The target is an HMA (heavy-metal-associated) domain-containing protein from Eubacteriales, and the sequence used here may be just one domain of it. The site in question spans a helix, a neighboring strand position and several loop segments, including the chain's C-terminal tail.

Target sequence: MGCCGHSNKDHSIVNTLNPQDGIVLKIEGMNCGHCKSSVEKALLKVPGVKQAEVDLAQKQAVVIGAVDRSILVKAVDEAGYRIINLP

The binder is an antibody Fv, which starts out as: VH: EVQLVQSGAEVKKPGSSVKVSCKASGYDITDGYMHWVRQAPGQGLEWIGYINPEYDLKKYAQKFQGRVTLTSDKSTSTAYMELSSLRSEDTAVYYCAREGDGGIGMAVWGQGTTVTVSS VL: DIQMTQSPSSLSASVGDRVTITCRASEHIDDELSWYQQKPGKVPKLLIYNADSLEEGVPSRFSGSGSGTDFTLTISSLQPEDVATYYCQHNGSVPFTFGQGTRLEIK

Predicted complex (target, then binder):
């Protein structure tokens, strides 16, 4: 068939997630044009993650879901990016 | 105040191993990244690898992959770098260095450990 | 692996001179670059992080600039105690490659 309509329930609204609402990951090495989507995709594959939003300017991701921080850190590492130690 | 105190100089034969220690004070050694860097006589700085014990992360420069092992021991607040199959070109000063919070680079350095590999 | 090329390899300058050292990355690294100073017989010391942020306790005559692939360390007025070798380093992704170093001497 030709053009497929898609229900776009996931708007991926960048910068709408408040860091206070979830797990905050500081990430270095996001220097490519696809880094935001690559990191978001890696985080969203983790069971228990409901939302993940990368802010390239803040070099961080906010993650909503019932998931351990350590699992998220490993997912980011496996995607080829580095977690920065937070204060 | 964060401080890193390294073990003393070592003289080793080719083919042997060396294990350099780096005792940390002023922070939880399992928290954040500890880097290892070496400097051969008259040469520049060479990054070896890092460890982040909290997340069980270790990365090594390709040149050292298979010969270097980084570990830490929280009970003694000590990080270790073990380098095996030593050769004369491994003669260098070896440094541990703690990455600063927020990823500001290697903010605190140990005093260095001279490793001499000679027959 | 990202290569870091420093220039010049060495230089001599007089006290009070403005000194400029450059560092080029083989790939775009945004601002993920640090500068280190190593005085003779001493351990390296962090000077600049994130390309242009001055580490606490570092004299204000030191400054960093650049982003992407081309970076500069500047000493606005050289002092005798600035005799050292200076290194840039990419610190955003593995491997954390250092430049070859720039040896600075006083005339």
């Amino acid at each position: 068939m030709g053009c497929c309509g898609h229900s776009n329930k996931d708007h991926s609204i960048v910068n709408t997630l408040n860091p206070q609402d979830g797990i905050v990951l500081k990430i270095e090495g996001m220097n490519c044009g696809h880094c935001k989507s690559s990191v978001e995709k890696a985080l969203l594959k983790v069971p228990g993650v409901k939302q993940a939003e990368v802010d390239l300017a803040q070099k961080q991701a906010v993650v909503i879901g019932a998931v351990d921080r350590s699992i998220l850190v490993k997912a980011v590492d496996e995607a080829g990016y580095r977690i920065i130690n937070l204060p | 105040e964060v401080q890193l105190v390294q073990s003393g100089a070592e003289v080793k034969k080719p083919g042997s191993s060396v294990k350099v220690s780096c005792k940390a004070s002023g922070y939880d050694i399992t928290d954040g990244y500890m880097h290892w860097v070496r400097q051969a006589p008259g040469q520049g700085l060479e990054w070896i690898g890092y460890i982040n014990p909290e997340y069980d992360l270790k990365k090594y420069a390709q040149k050292f992959q298979g010969r270097v092992t980084l570990t830490s021991d929280k009970s003694t607040s000590t990080a270790y770098m073990e380098l095996s199959s030593l050769r004369s070109e491994d003669t260098a000063v070896y440094y541990c260095a703690r990455e600063g919070d927020g990823g500001i680079g290697m903010a605190v350095w140990g005093q260095g450990t001279t490793v001499t590999v000679s027959s | 692996d990202i290569q870091m090329t420093q220039s010049p390899s060495s230089l001599s300058a007089s006290v009070g001179d403005r000194v400029t050292i450059t560092c080029r990355a083989s790939e775009h690294i945004d601002d993920e670059l640090s500068w280190y100073q190593q005085k003779p017989g001493k351990v390296p010391k962090l000077l600049i992080y994130n390309a242009d942020s001055l580490e606490e306790g570092v004299p204000s005559r030191f400054s960093g600039s650049g982003s992407g692939t081309d970076f500069t360390l500047t000493i606005s007025s050289l002092q005798p105690e600035d005799v050292a070798t200076y290194y840039c380093q990419h610190n955003g992704s593995v491997p954390f490659t250092f430049g070859q170093g720039t040896r600075l001497e006083i005339k």

Numbering runs sequentially along each chain. Binder residues carry a VH or VL label, and unlabeled residues belong to the target. Nothing here rests on measurement: every structure and every effect on binding is a prediction.

In the starting model, VH CDR2 lies against the target's helix, VH CDR1 and CDR3 meet the tail, and VL CDR1 faces Glu28, Gly29, Asn31 and Lys59. Both chains close around Arg82. Each step modifies the parent, meaning the best design so far, and is judged against it.

The binder is first changed by VL p.His28Gly and p.Ser93Asn, and predicted binding improves. VL position 28, in CDR1, only grazes Asn31 with either residue. In CDR3, VL Ser93 has no stable contact, whereas the longer amide of VL Asn93 hydrogen-bonds to the backbone of Gly80. The VL Gly92 backbone also gains a bond to Arg82. These bonds plausibly help, though the substitutions cannot be credited separately. Both enter the parent.

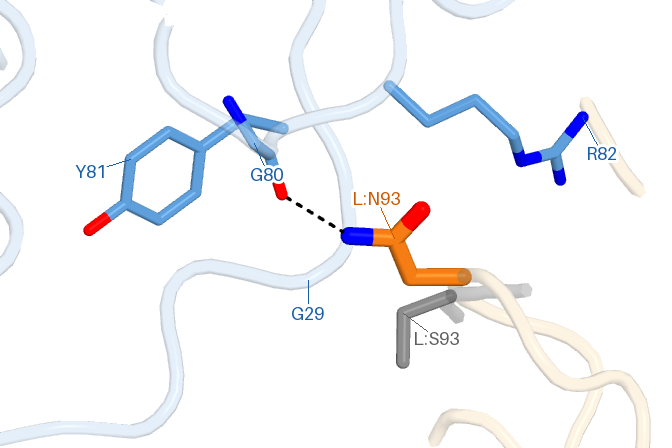
VL p.Ser93Asn beside Gly29, Gly80, Tyr81 and Arg82, with the old side chain gray, the new one orange and target residues blue. These views use one predicted model apiece and draw its polar contacts as dashes; the discussion ignores those that don't recur across predictions.

Next comes VL p.Asn91Thr, in CDR3, a large predicted regression from the parent. VL Asn91 bonds to Arg82 through its backbone, while VL Thr91 has no steady contact here. The VL Gly92 bond to Arg82 and the VL Asp30 salt bridge to Lys59 go too, despite new packing on Glu28 and Gly29. Threonine has the same backbone atoms, so any effect on that bond is presumably indirect.

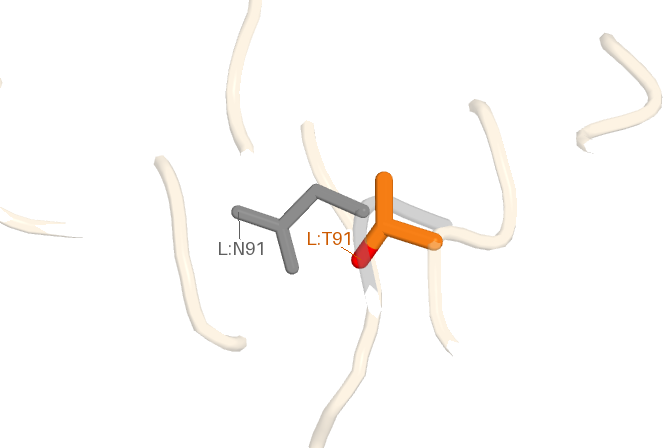
VL p.Asn91Thr, with no target residue near enough to draw.

With VH p.Asn52Tyr, the design is predicted to outperform the parent. VH Asn52, in CDR2, has no lasting hold on the target. Tyrosine both packs against Asn85 and hydrogen-bonds to it, probably because it offers more reach, a flat ring and a polar tip. It is carried forward.

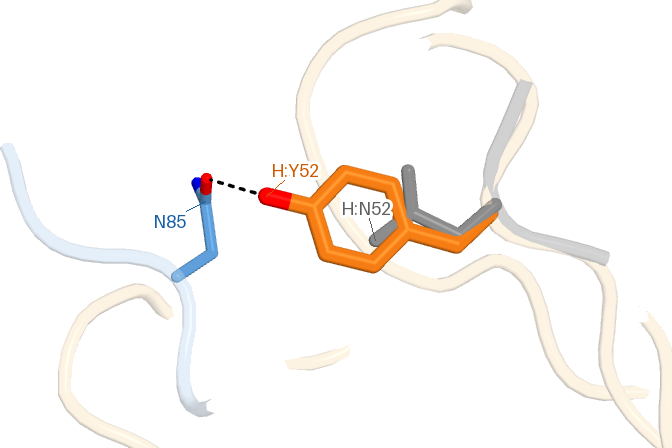
VH p.Asn52Tyr beside Asn85.

Think of VH p.Gly32Pro and p.Glu99Lys with VL p.Ile29Glu and p.Asn91Ser as a major downgrade to predicted binding. The variant cannot be placed on the target with confidence. In the parent, VH Gly32 and VL Ile29 only brush the target, VL Asn91 bonds to Arg82, and VH Glu99 forms a salt bridge with that same arginine. Putting lysine opposite a positive charge is the obvious suspect, but it is not tested alone.

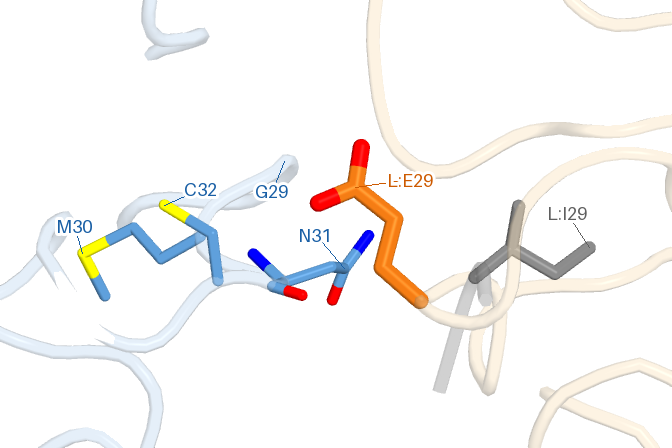
VL p.Ile29Glu laid onto the parent's pose, near Gly29, Met30, Asn31 and Cys32.

The binder is then changed by VH p.Gly102Ala, and predicted binding is severely impaired. VH Gly102, in CDR3, makes a backbone-to-backbone hydrogen bond with Asn85 that alanine fails to keep. VH Tyr52 stops packing on Asn85, and VH Asp101 lets go of Asn85 and Pro87. VH Ile104 finds new packing, but VL Asp31 now sits near the like-charged Glu28. The loop likely needs glycine's small size or backbone freedom to lie against the tail.

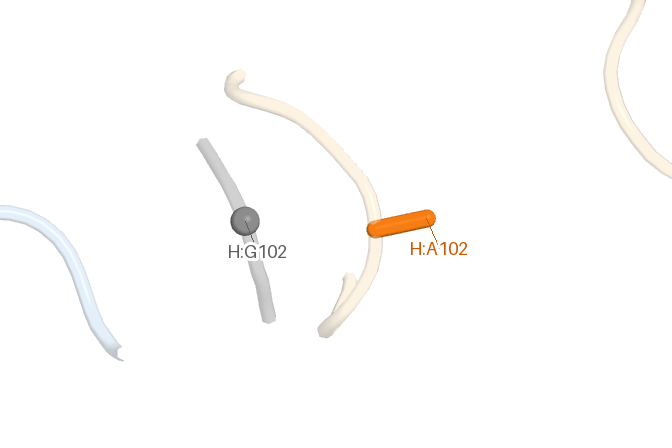
VH p.Gly102Ala with the parent laid onto the new pose and no target residue near enough to draw.

Combining VH p.Gly32Ala, p.Tyr55Phe and p.Gly102His with VL p.Gly92Phe gives a steep predicted regression. No reliable pose emerges. In the parent, VH Gly102 and VL Gly92 use their backbones to bond to Asn85 and Arg82, and VH Tyr55 rests on Ser70 and Val73. Bulky rings in place of those glycines could crowd the interface, which would fit the previous step, although the blame cannot be divided.

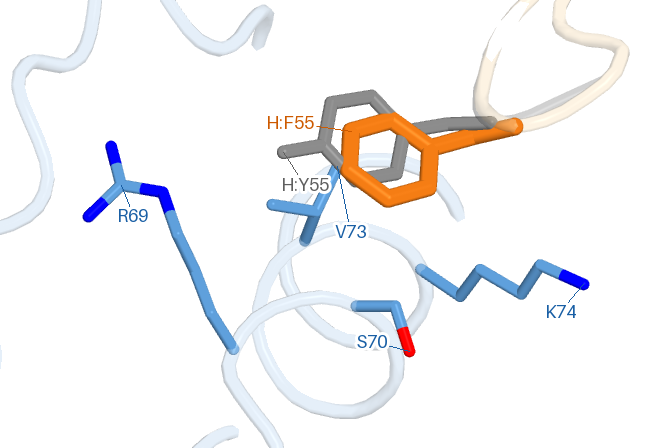
VH p.Tyr55Phe beside Arg69, Ser70, Val73 and Lys74.

The pair VL p.Asn91Thr and p.Val94Ala underperforms the parent in prediction. This time VL Thr91 keeps the backbone bond to Arg82, so threonine does not rule that bond out. VL position 94 has no stable target contact before or after. The contacts leave this loss unexplained.

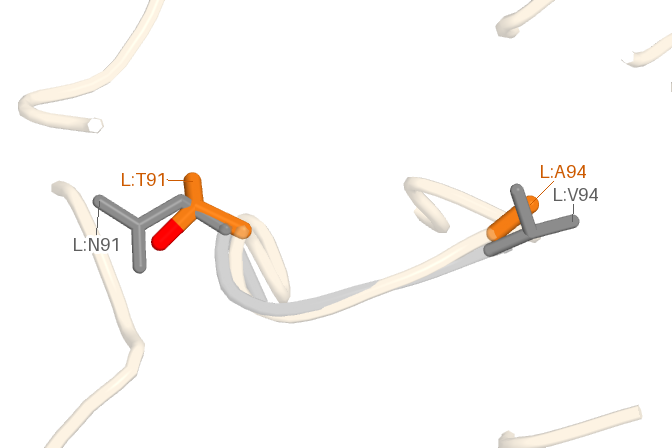
VL p.Asn91Thr and p.Val94Ala, with no target residue near enough to draw.

VH p.Tyr52Leu with p.Leu57Trp amounts to a large predicted downgrade. The model gives no trustworthy placement for the variant. Leucine cannot make the side-chain hydrogen bond that VH Tyr52 offers Asn85, and tryptophan may be too large where VH Leu57 rests on Asp77. Either CDR2 change could be responsible.

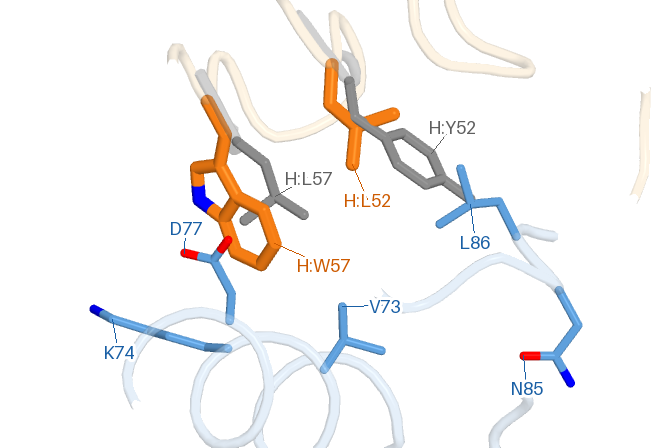
VH p.Tyr52Leu and p.Leu57Trp among Val73, Lys74, Asp77, Asn85 and Leu86.

The binder is changed by VL p.Gly28His and p.Asn91Thr, and weaker predicted binding follows. The restored histidine still only skims Asn31, and VL Thr91 retains the bond to Arg82. The losses appear nearby, where VL Asp30 gives up its salt bridge to Lys59 and VL Glu32 its hydrogen bond to Asn31. That suggests a subtle shift in how VL CDR1 sits.

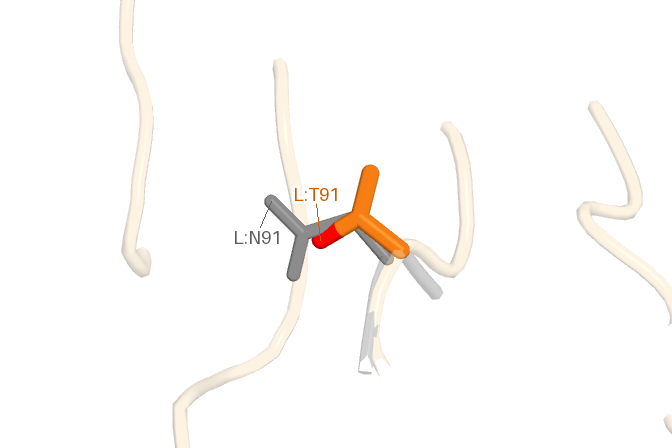
VL p.Asn91Thr, shown without target residues because none lies close enough.

For VH p.Tyr55Ser and p.Gly103His with VL p.Asp31Asn and p.Gly92Tyr, the prediction is a sharp regression. The pose becomes too uncertain to read. Serine removes the ring that covers Ser70 and Val73, and asparagine removes the charge that VL Asp31 pairs with Lys59. Large side chains also replace VH Gly103, which skirts Glu28, Ile84 and Asn85, and VL Gly92, which bonds to Arg82. Any of these could contribute.

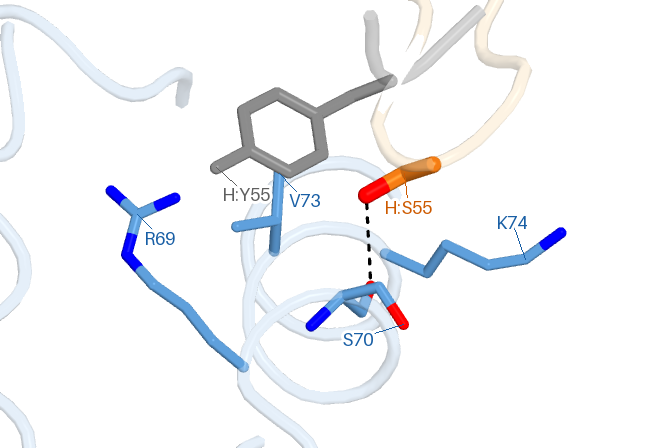
VH p.Tyr55Ser beside Arg69, Ser70, Val73 and Lys74.

On its own, VH p.Tyr33Leu falls far short of the parent in predicted binding. VH Tyr33, in CDR1, packs on Arg82 and Ile83 and hydrogen-bonds to the Ile83 backbone. Leucine trades all that for packing on Ile84, and VH Asp101 comes off Pro87. Hydrophobic bulk alone seems insufficient at a spot where the target exposes polar backbone.

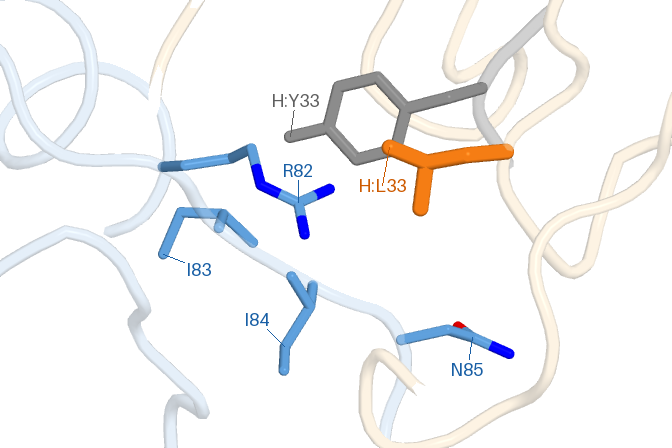
VH p.Tyr33Leu beside Arg82, Ile83, Ile84 and Asn85.

Think of VH p.Leu57Ile with VL p.Glu55Asp, p.Asn91Thr and p.Phe96Leu as a predicted upgrade. The substituted positions keep their roles: VH Ile57 packs on Asp77, VL Thr91 bonds to Arg82, VL Leu96 packs on Arg82, and VL Asp55 has no steady contact. VL Asn93 now packs on Gly29 and bonds to its backbone, while VL Gly92 loses its bond to Arg82. A better overall fit may be the reason, but no single substitution can claim it. The whole set enters the parent, including the threonine that featured in earlier losses, so its effect appears to depend on its surroundings.

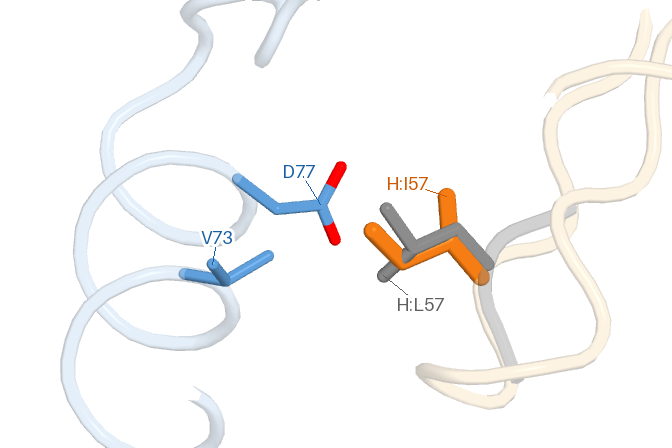
VH p.Leu57Ile beside Val73 and Asp77.

The binder is changed by VL p.Ile29Tyr, which impairs predicted binding. Isoleucine hardly reaches Asn31, whereas tyrosine packs on both Gly29 and Asn31. Meanwhile VL Asp30 loses its salt bridge to Lys59, VL Glu32 its bond to Asn31, and VL Asn93 its packing on Gly29. The ring seems to win its contacts at the expense of more useful ones.

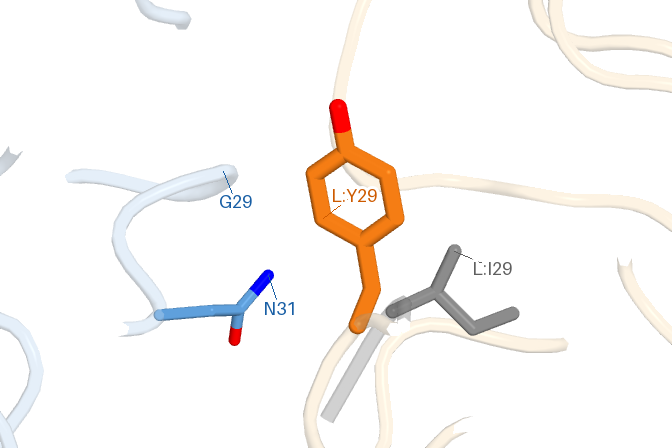
VL p.Ile29Tyr near Gly29 and Asn31, with the parent laid onto the new pose.

VH p.Tyr33Leu, p.Ile57Asp and p.Asp101Ser together with VL p.Gly28Asn bring a large predicted regression. No dependable pose is found. The set repeats the costly loss of VH Tyr33 and puts a negative charge where VH Ile57 meets Asp77. It also shortens VH Asp101, which in the parent bonds to Asn85 and packs on Leu86 and Pro87. Only the first of these has been shown to hurt by itself.

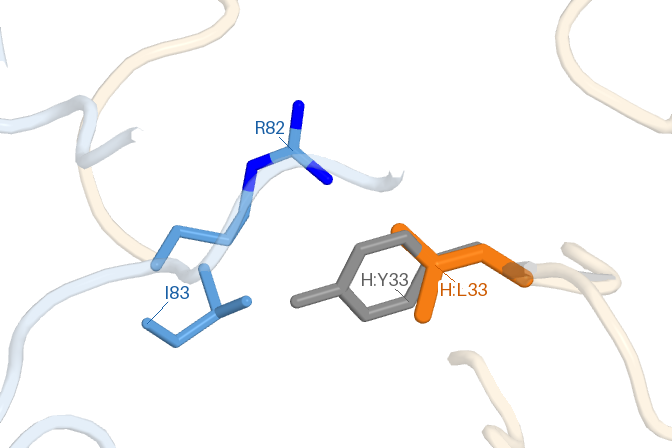
VH p.Tyr33Leu laid onto the parent's pose, beside Arg82 and Ile83.

The set VH p.Asp31Trp with VL p.Gly28Asn, p.Asp31Phe and p.Asn93Thr is predicted to underperform the parent badly. VH Trp31 loses the aspartate's hydrogen bond to Asn85, and VL Phe31 merely packs on Lys59 where there was a salt bridge. VL Thr93 still touches Gly29 but no longer bonds to it, and VH Asp101 leaves Leu86 and Pro87. New bonds from VL Asn28 to Asn31 and from VH Tyr55 to Lys74 apparently cannot make up for the lost polar pairings.

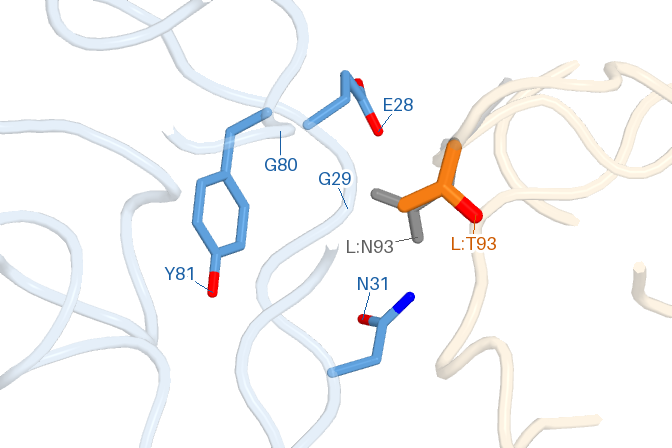
VL p.Asn93Thr among Glu28, Gly29, Asn31, Gly80 and Tyr81.

Count VL p.Glu32Gly as a downgrade to predicted binding. VL Glu32 sits near the like-charged Glu28, but it also packs on Glu28 and Lys59, forms a salt bridge with Lys59, and hydrogen-bonds to Asn31 and the Gly29 backbone. Glycine keeps none of this. VL Asp30 and VL Leu96 also lose their contacts, though VL Gly92 regains Arg82. The glutamate's network appears to be worth more than its repulsion costs.

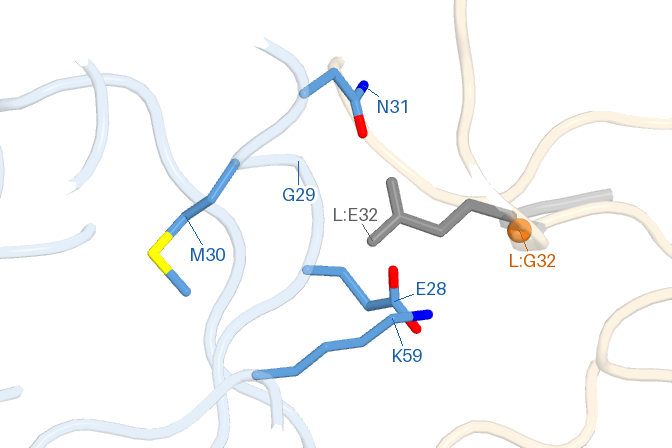
VL p.Glu32Gly among Glu28, Gly29, Met30, Asn31 and Lys59.

The binder is changed by VH p.Gly32Leu with VL p.Glu32Asn, p.Gly92Tyr and p.Asn93His, and predicted binding drops steeply. VH Leu32 remains peripheral, and the shorter, neutral VL Asn32 only grazes Glu28. VL Tyr92 bonds to Asn31 and packs on Gly2, while VL His93 leaves Gly29 for Met1. Across the interface, VH Asp31 and VH Asp101 both lose their bonds to Asn85. Touching the target's N-terminus looks like a poor exchange for these losses.

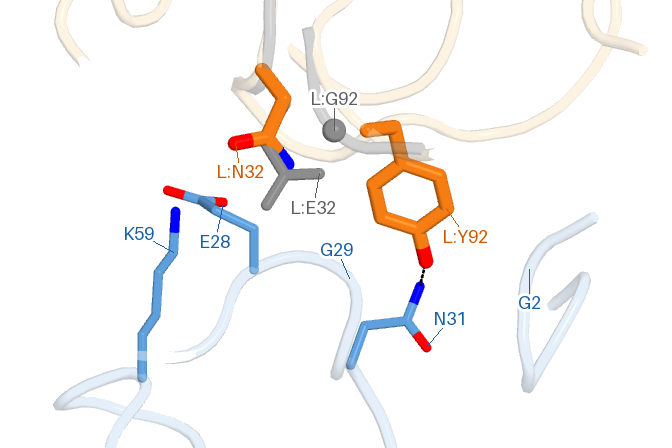
VL p.Glu32Asn and p.Gly92Tyr near Gly2, Glu28, Gly29, Asn31 and Lys59, with the parent laid onto the new pose.

With VH p.Tyr55Met, the prediction is a regression from the parent. Methionine preserves the packing on Ser70 and Val73 but lacks the hydrogen bond that tyrosine makes to Arg69 in this parent. A new salt bridge between VH Asp56 and Lys74 does not offset the change. The helix seems to prefer a ring with a polar tip to a flexible nonpolar chain.

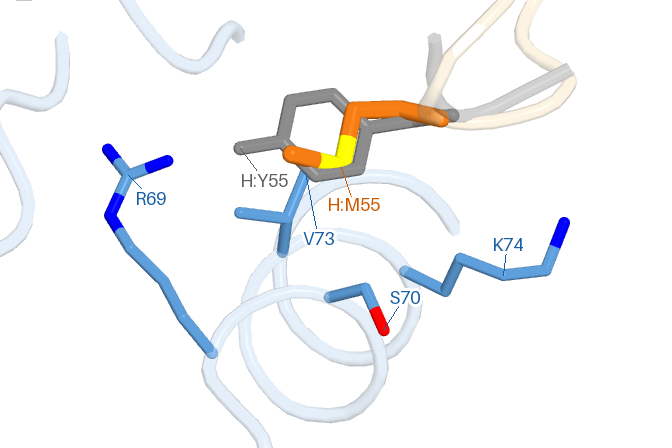
VH p.Tyr55Met beside Arg69, Ser70, Val73 and Lys74.

The best design overall carries VH p.Asn52Tyr and p.Leu57Ile with VL p.His28Gly, p.Glu55Asp, p.Asn91Thr, p.Ser93Asn and p.Phe96Leu. It is predicted to bind far better than the starting Fv, and its interface is modeled with confidence.

Its sequence is: VH: EVQLVQSGAEVKKPGSSVKVSCKASGYDITDGYMHWVRQAPGQGLEWIGYIYPEYDIKKYAQKFQGRVTLTSDKSTSTAYMELSSLRSEDTAVYYCAREGDGGIGMAVWGQGTTVTVSS VL: DIQMTQSPSSLSASVGDRVTITCRASEGIDDELSWYQQKPGKVPKLLIYNADSLDEGVPSRFSGSGSGTDFTLTISSLQPEDVATYYCQHTGNVPLTFGQGTRLEIK

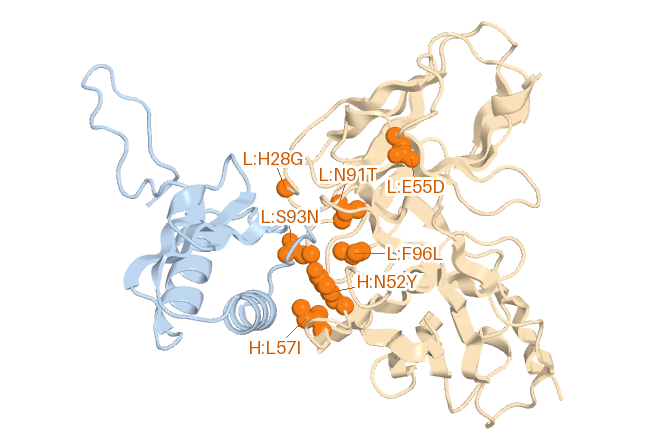
The final complex, with the target pale blue, the binder pale orange and side chains that differ from the start as orange spheres.

For this target, the predictions favor a binder that follows the tail closely and meets it with hydrogen bonds. The clearest evidence supports tyrosine at VH 33 for Ile83, tyrosine at VH 52 for Asn85, and glycine at VH 102 for backbone pairing with Asn85. VH Asp31 and VH Asp101 add polar contacts to that same asparagine. Along the helix, the favored arrangement is tyrosine at VH 55, a modest aliphatic residue at VH 57, and VH Lys59 opposite Asp77.

Arg82 is held by the charge of VH Glu99, the packing of VH Tyr50 and VL Leu96, and the backbone of VL 91, though several of these are never varied alone. Around Lys59 and the loop from Glu28 to Asn31, the predictions favor the acidic run of VL Asp30, VL Asp31 and especially VL Glu32, with VL Asn93 reaching Gly29.

They argue against enlarging VH Gly102, swapping the contact tyrosines for aliphatic residues, and adding a ring at VL 29. On the weaker evidence of combined substitutions, they also discourage bulk at VL 92 and removing or reversing the charges that face Arg82 and Lys59.